# Mutating a nanobody against ribosomal protein bS16

The starting design was a 125-residue nanobody (VHH) with no confidently modelled position on its target, the small ribosomal subunit protein bS16 from a Gammaproteobacteria bacterium. The structures described here were generated by computer, and the effects on binding were predicted from them rather than measured.

Target sequence: MMVRIRLSRGGAKKKPFYHIVVMDQRQRRDGRCLERIGTYDPSLSTNDRIKLNHERLDYWKSKGAQLRRG

Starting nanobody: QVQLVESGGGVVQTGDSLMLSCTVSGHTSSIYTMGWFRQTPRKQREFVAAINLVIDTEIYGNSVKGRFTVSRDNAKNMVYLRMNSLKPEDTAVYFCAVSKKFFLDPIRVEDVDYWGQGTQVTVSS

This is the structural model for those sequences.
């Protein structure tokens, strides 16, 4: 499985907020999200903008989010 | 456990371009951000540019935005810094830096997990 991790805009029209999502790399940009693993809120201070589930990120990396080593 | 080797530094003239390279080796699977800092004598290291390896997002310091470009070669575990329109104030030792943390904004010195040895860039008037 080839996967890509991307930002996906969420939140309200006037309140930008992003989900950090895992996508199937073979899908178009509007393809189905496999998992939401974090958030990025640019309205917060720099140190608090990113919440990320590192366990899930590491899982997806091990499952082929980086298929450079065949 | 991670080793960083910079190359490409040198002496150039105002207005010139230069490309720095950094080879990253060792246990690289947990590295999420790679980039560049620079340092002049008697000053703290200043953030220059970085790339988030997870989503391929480039991050730039204000003083270099529009002039410098950070990039990477995924297959070779390399990060590059292309410096255009160089000015005397860009003269510094440039350090390759990596972080195990996920960043989308400029990185602080304390966020860096591994440093390279540095390469000198000198821009003559």
């Amino acid at each position: 499985m080839m996967v890509r991790i991307r930002l996906s805009r969420g939140g309200a029209k006037k309140k930008p907020f992003y989900h950090i999502v895992v996508m199937d790399q073979r899908q178009r940009r509007d393809g189905r999200c496999l998992e939401r693993i974090g958030t990025y809120d640019p309205s917060l201070s720099t140190n608090d903008r990113i919440k990320l589930n590192h366990e899930r990120l590491d899982y997806w990396k091990s499952k082929g989010a980086q298929l450079r080593r065949g | 456990q991670v080793q960083l080797v910079e190359s490409g530094g040198g002496v150039v003239q105002t207005g010139d371009s230069l490309m720095l390279s950094c080879t990253v080796s060792g246990h690289t699977s947990s590295i999420y951000t790679m980039g560049w800092f620079r340092q002049t004598p008697r000053k703290q290291r200043e953030f220059v540019a970085a790339i988030n390896l997870v989503i391929d997002t480039e991050i730039y310091g204000n003083s270099v935005k529009g002039r410098f470009t950070v990039s990477r070669d995924n297959a070779k575990n390399m990060v590059y810094l292309r410096m255009n329109s160089l000015k005397p104030e860009d003269t510094a030792v440039y350090f390759c830096a990596v972080s195990k943390k996920f960043f989308l904004d400029p990185i602080r010195v304390e966020d860096v997990d591994y440093w390279g040895q540095g390469t000198q860039v000198t821009v003559s008037s």

Residues are numbered sequentially along each chain, without an antibody numbering scheme. Each variant was made from the best design so far and compared with it.

## Asp105→Ser

The first mutation replaced an acidic residue in the nanobody's CDR3 loop with a small, neutral one. Without a settled pose, Asp105 had no identifiable partner.

The variant was a poorer predicted binder and was dropped. It had no reliable pose either, so contacts could not explain the loss.

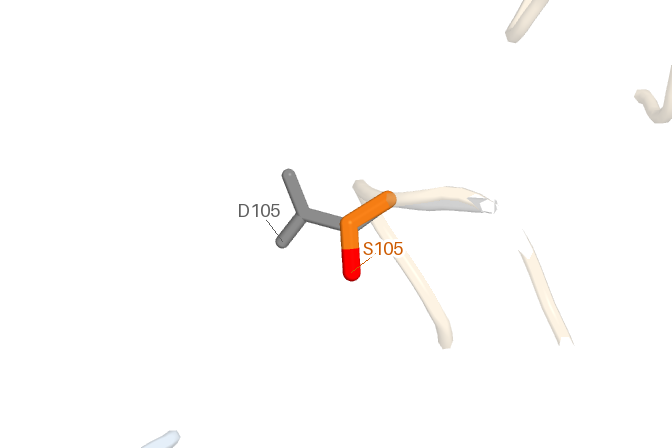
Asp105→Ser, with the old binder laid onto the new pose and no target residue near enough to draw; close-ups show old side chains in gray, new ones in orange and target residues in blue. Here and below, any dashes link polar atoms that lie close in one sampled model; the description keeps to bonds found in a majority of the models.

## Tyr32→Trp and Val54→Met

These mutations enlarged an aromatic side chain in CDR1 and lengthened a hydrophobic one in CDR2. Neither original residue had contacts that could be trusted.

Together they gave a poorer predicted binder. The placement remained uncertain, and neither mutation could be blamed alone.

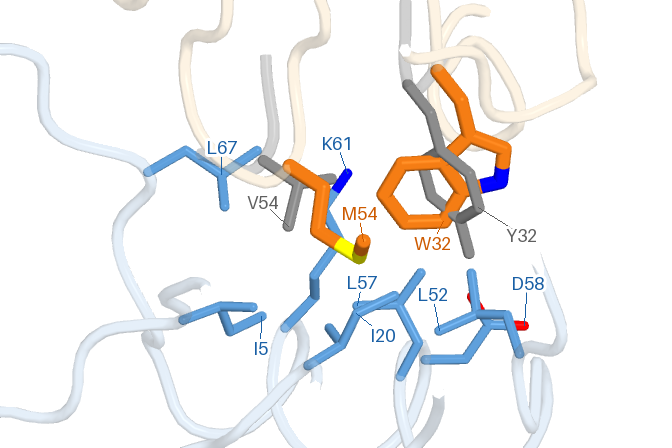
Tyr32→Trp and Val54→Met, with target residues including Ile5, Leu57 and Lys61.

## Thr28→Ile

In CDR1, Thr28, which had no known partner, traded its hydroxyl for a more hydrophobic branch.

Predicted binding was about the same. No dependable pose emerged, and the starting design stayed in place.

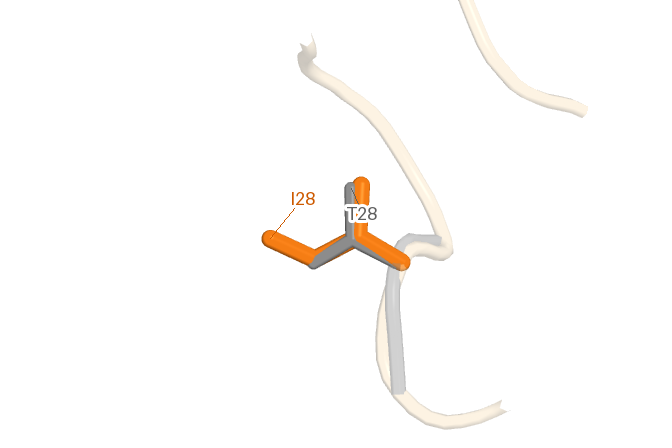
Thr28→Ile, with the old binder laid onto the new pose and no target residue close enough to show.

## Ile55→Glu

This mutation put a negative charge in CDR2, replacing a hydrophobic residue whose contacts were unknown.

The result was a poorer predicted binder, again without a settled position. The target is rich in arginine and lysine, but adding an acid here apparently did not take advantage of that.

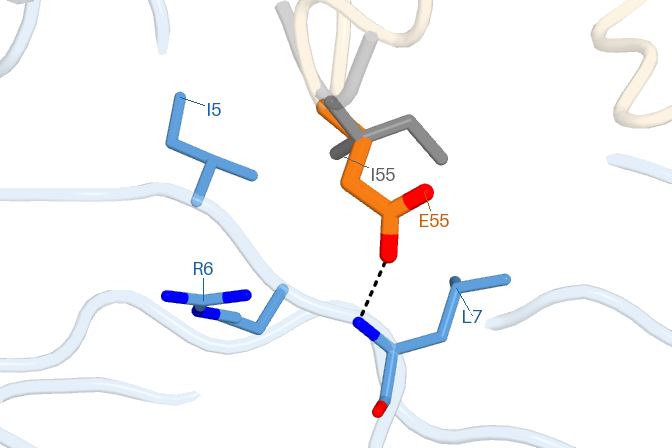
Ile55→Glu, with target Ile5, Arg6 and Leu7.

## Leu104→Met and Asp105→Tyr

Two CDR3 neighbours without assignable contacts changed together: a branched side chain became a flexible one, and an acid became aromatic.

This too was a poorer predicted binder, with no trustworthy pose. Both variants lacking Asp105 had now lost ground, hinting that the acid was useful, although the methionine might also have contributed here.

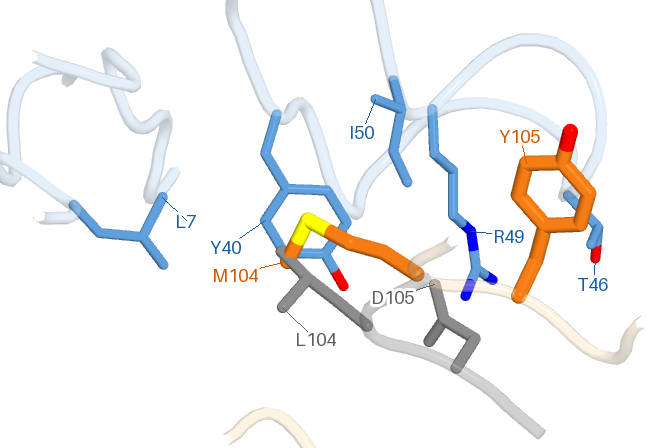
Leu104→Met and Asp105→Tyr, with target residues including Leu7, Tyr40 and Arg49.

## Leu53→Ile and Ile55→Val

Both mutations kept CDR2 hydrophobic, moving the branch point at position 53 and removing one carbon at position 55. Neither old residue had an established partner.

The variant was a far better predicted binder and became the best design so far, now with a defined pose. Val55 packed against the target's Ile5, Arg6 and Leu7, all in a strand, while Ile53 only grazed target Leu67. Compact, branched side chains may have helped the loop fit against that strand, but the credit belonged to the pair.

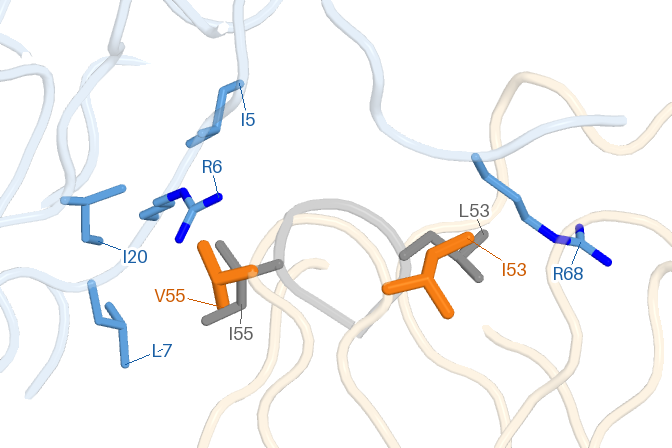
Leu53→Ile and Ile55→Val, with target residues including Ile5, Arg6 and Leu7.

## Thr57→Ile

With Ile53 and Val55 carried forward, CDR2 Thr57 became isoleucine. The threonine had made only slight contact with target Leu7.

The variant was neither a better nor a poorer predicted binder and was not kept. Ile57 packed on Leu7, but the nanobody's Val55 lost its contact with that same residue, suggesting that one contact had simply replaced another.

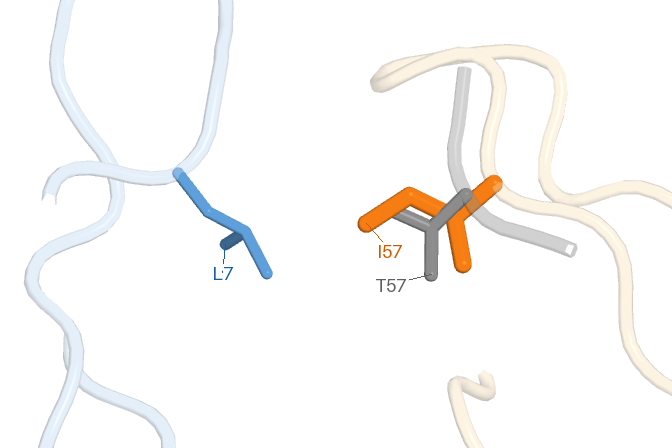
Thr57→Ile, with target Leu7.

## Val54→Ile and Ile107→Pro

Val54 in CDR2, which had packed on target Ile5 and Leu57, gained a carbon. Ile107 in CDR3, with no consistent target contact, became proline.

Predicted binding hardly moved, and the pair was set aside. Ile54 still met target Ile5 but exchanged Leu57 for Lys61 and Leu67, while Pro107 made no lasting contact. Position 54 seemed to accommodate a slightly larger branched residue without profiting from it.

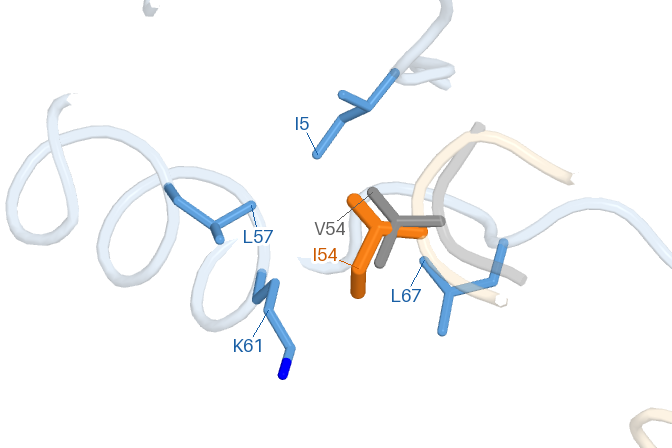
Val54→Ile, with target Ile5, Leu57, Lys61 and Leu67.

## Ser30→Tyr

A large aromatic ring replaced Ser30, a CDR1 residue that had not regularly touched the target.

That made the nanobody a poorer predicted binder. Tyr30 only brushed target Lys61, which did not explain the loss; the ring may have disturbed the loop while offering little packing in return.

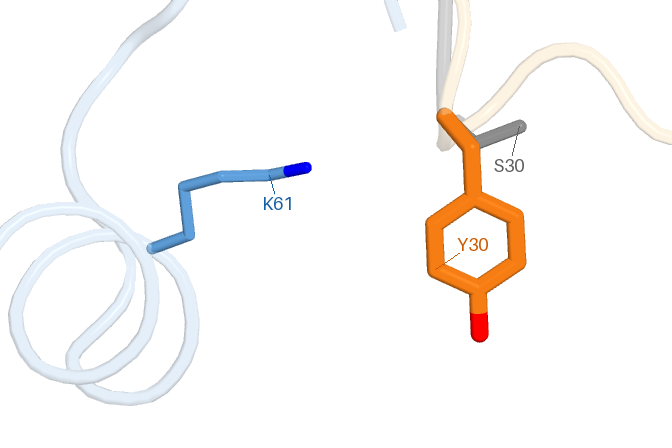
Ser30→Tyr, with target Lys61.

## Thr28→Ile and Asp56→Glu

The CDR1 mutation Thr28→Ile returned, at a position without steady target contact. Alongside it, CDR2 Asp56, which had formed a salt bridge with target Arg4, was lengthened to glutamate.

The variant was a comparable predicted binder and was not adopted. Ile28 remained uninvolved, while Glu56 gave up the salt bridge and hydrogen-bonded to the backbone of target Arg69. Either the new bond compensated or the bridge had contributed little.

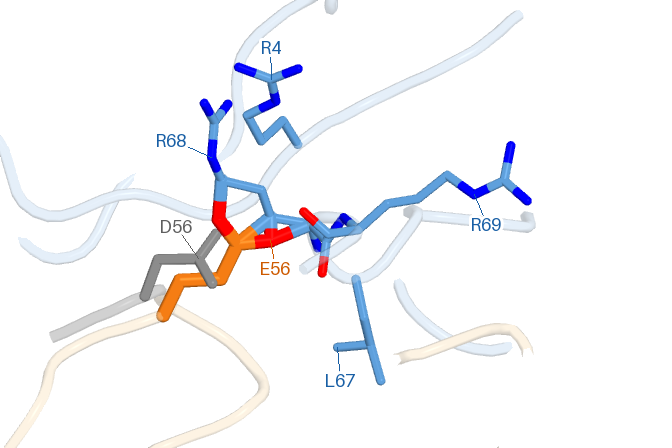
Asp56→Glu, with target Arg4, Leu67, Arg68 and Arg69.

## Val54→Gln and Asp56→Ser

In CDR2, Val54 became polar and Asp56 became small and neutral. They had supplied, respectively, packing on target Ile5 and Leu57 and the salt bridge to target Arg4.

A far poorer predicted binder resulted, and the pose was no longer reliable. Glutamine probably suited the hydrophobic patch badly, and serine could not pair charges with arginine, but their separate costs were unknown.

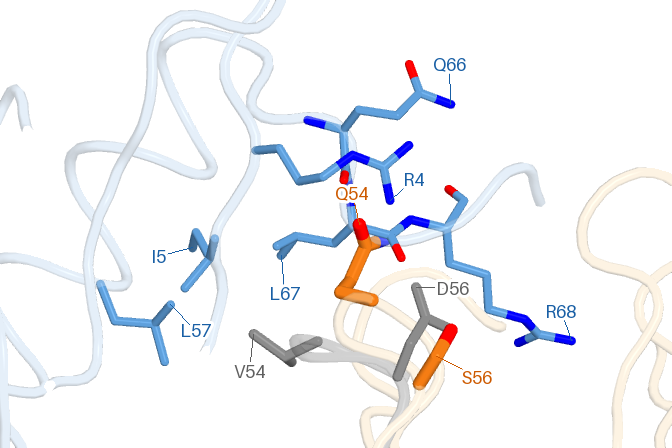
Val54→Gln and Asp56→Ser, with the variant laid onto the earlier design's pose and target residues including Arg4, Ile5 and Leu57.

## Asp105→Lys

This mutation reversed a charge in CDR3. In the best design so far, Asp105 hydrogen-bonded to target Tyr40, formed a salt bridge with target Arg49 and packed against both.

The lysine variant was a far poorer predicted binder and could not be placed with confidence. A positive side chain would forfeit the salt bridge and probably repel Arg49. A need for negative charge here also fitted the earlier losses with serine and tyrosine.

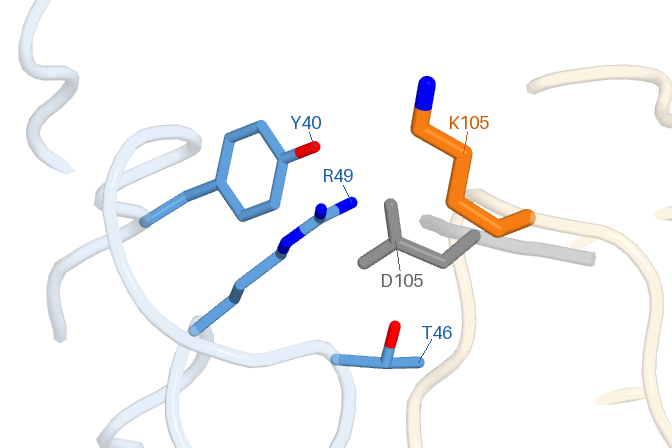
Asp105→Lys, with target Tyr40, Thr46 and Arg49.

## Ile31→Phe

Ile31 in CDR1, which lacked a stable target contact, became a larger, aromatic residue.

Predicted binding was essentially unchanged, so isoleucine stayed. Phe31 just reached target Lys61, probably too lightly to bury much of its ring.

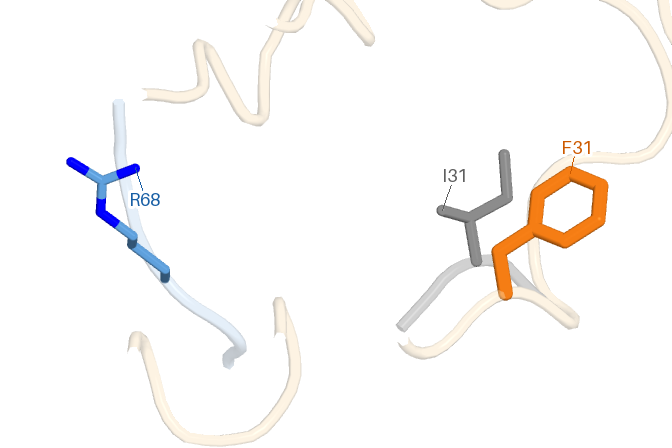
Ile31→Phe, with target Arg68.

## Ile53→Asp

An acid replaced CDR2 Ile53, whose only contact had been a glancing one with target Leu67.

The change produced a far poorer predicted binder with no dependable pose. So small a contact could hardly explain this. Ile53 may have supported the loop's shape, or the charge may have been costly in hydrophobic surroundings.

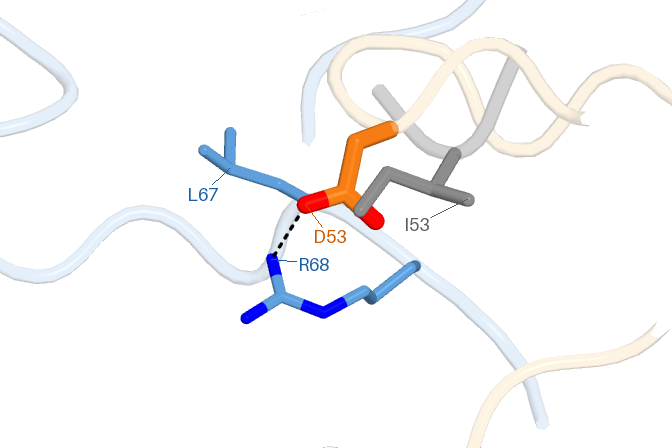
Ile53→Asp, with target Leu67 and Arg68.

## Ser29→Asn

Ser29 in CDR1 had hydrogen-bonded through its backbone to target Lys61. The mutation gave it a larger polar side chain.

The variant was about as good a predicted binder and was not retained. The bond survived, as a backbone interaction often can when the side chain changes. The nanobody's Arg72 and Asn74 also gained packing on target Arg68, without evident benefit.

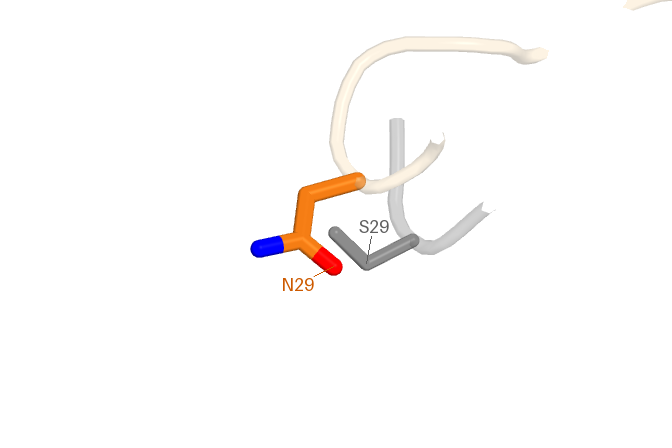
Ser29→Asn, with no target residue within drawing range.

## Leu104→Ala

This mutation shortened a CDR3 side chain to a methyl group. Leu104 had packed on target Leu7, Tyr40 and Ile50, all strand residues.

The alanine variant was a far poorer predicted binder, and its placement became uncertain. Alanine was probably too short to fill the space among those residues. The earlier loss with methionine might mean that shape mattered too, though that variant had also changed Asp105.

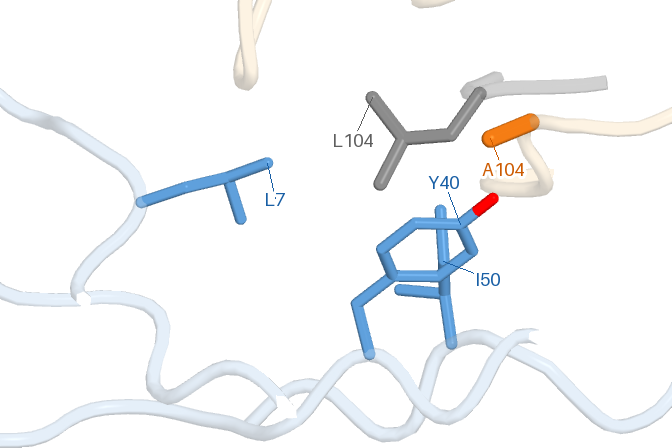
Leu104→Ala, with target Leu7, Tyr40 and Ile50.

## Tyr32→Asp

Tyr32 in CDR1 had rested against Leu57 and Lys61, both helical residues of the target. A short acid took the place of its ring.

This was a far better predicted binder and became the best design so far. Asp32 formed a salt bridge with target Lys61. The nanobody's Val54 also gained packing on that lysine, while Ser29 lost its backbone bond to it. Charge pairing probably suited this site better than aromatic bulk, consistent with the earlier loss in the double variant containing Trp32.

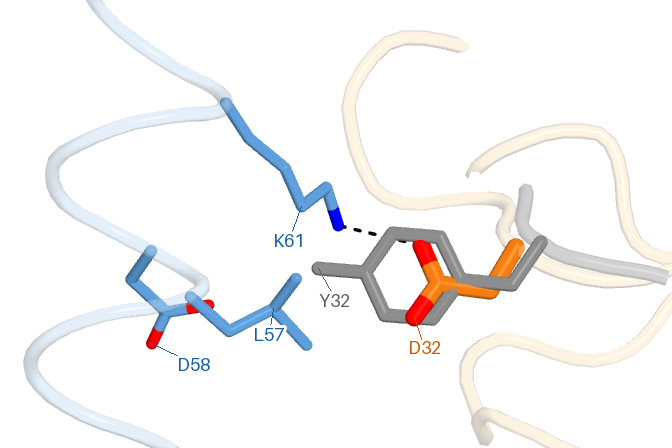
Tyr32→Asp, with target Leu57, Asp58 and Lys61.

## Phe102→Tyr and Phe103→Met

With Asp32 carried forward, two CDR3 phenylalanines changed. Phe102, which had packed on target Ile20, Ile50 and Leu52, gained a hydroxyl. Phe103, only lightly touching target Ile50, became methionine.

The pair made a far poorer predicted binder, without a reliable pose, and was dropped. Burying a hydroxyl among hydrophobic side chains was a plausible cause, but the loss of the Phe103 ring could not be ruled out.

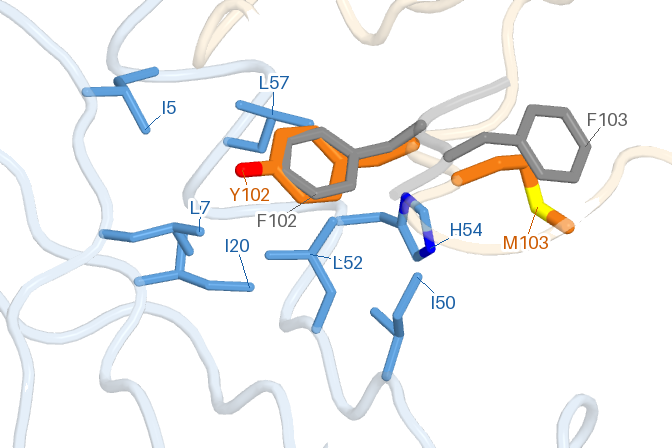
Phe102→Tyr and Phe103→Met, with target residues including Ile20, Ile50 and Leu52.

## The best design and what the target favors

The best design overall carried Tyr32→Asp, Leu53→Ile and Ile55→Val. It was a far better predicted binder than the start, with an interface modelled at moderate confidence.

Final nanobody: QVQLVESGGGVVQTGDSLMLSCTVSGHTSSIDTMGWFRQTPRKQREFVAAINIVVDTEIYGNSVKGRFTVSRDNAKNMVYLRMNSLKPEDTAVYFCAVSKKFFLDPIRVEDVDYWGQGTQVTVSS

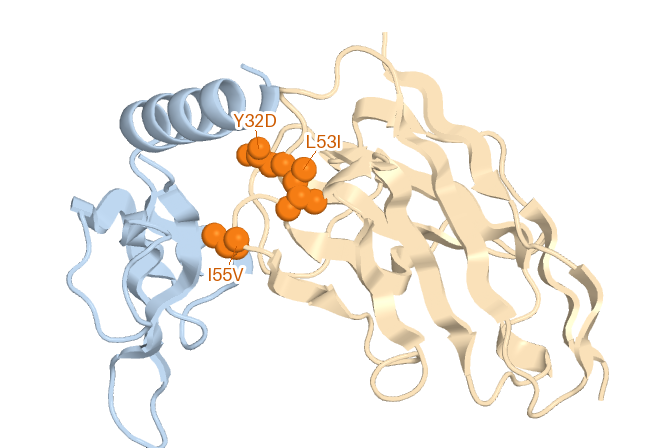
The final complex, with the target in pale blue, the binder in pale orange and side chains that differ from the start as orange spheres.

The predictions favor a hydrophobic centre fitted to the target's strands. In CDR3, Phe102 supplied a nonpolar ring for target Ile20, Ile50 and Leu52, and Leu104 a large aliphatic side chain for target Leu7, Tyr40 and Ile50. In CDR2, compact branched residues were favored: Val54 against target Ile5 and Lys61, Val55 along target Ile5, Arg6 and Leu7, and Ile53 beside them.

They also favor short acids facing basic residues on the target's helices. The nanobody's Asp32 paired with target Lys61, while Asp105 paired with target Arg49, hydrogen-bonded to Tyr40 and packed against Thr46.

The predictions argue against acids at nanobody positions 53 and 55, shrinking Leu104, removing or reversing the charge at 105, and a bulky ring at 30. Polar groups at 54 and 102 also look risky, though they were tried only in pairs. Extra hydrophobic bulk at 28, 31 or 57 brought no predicted gain.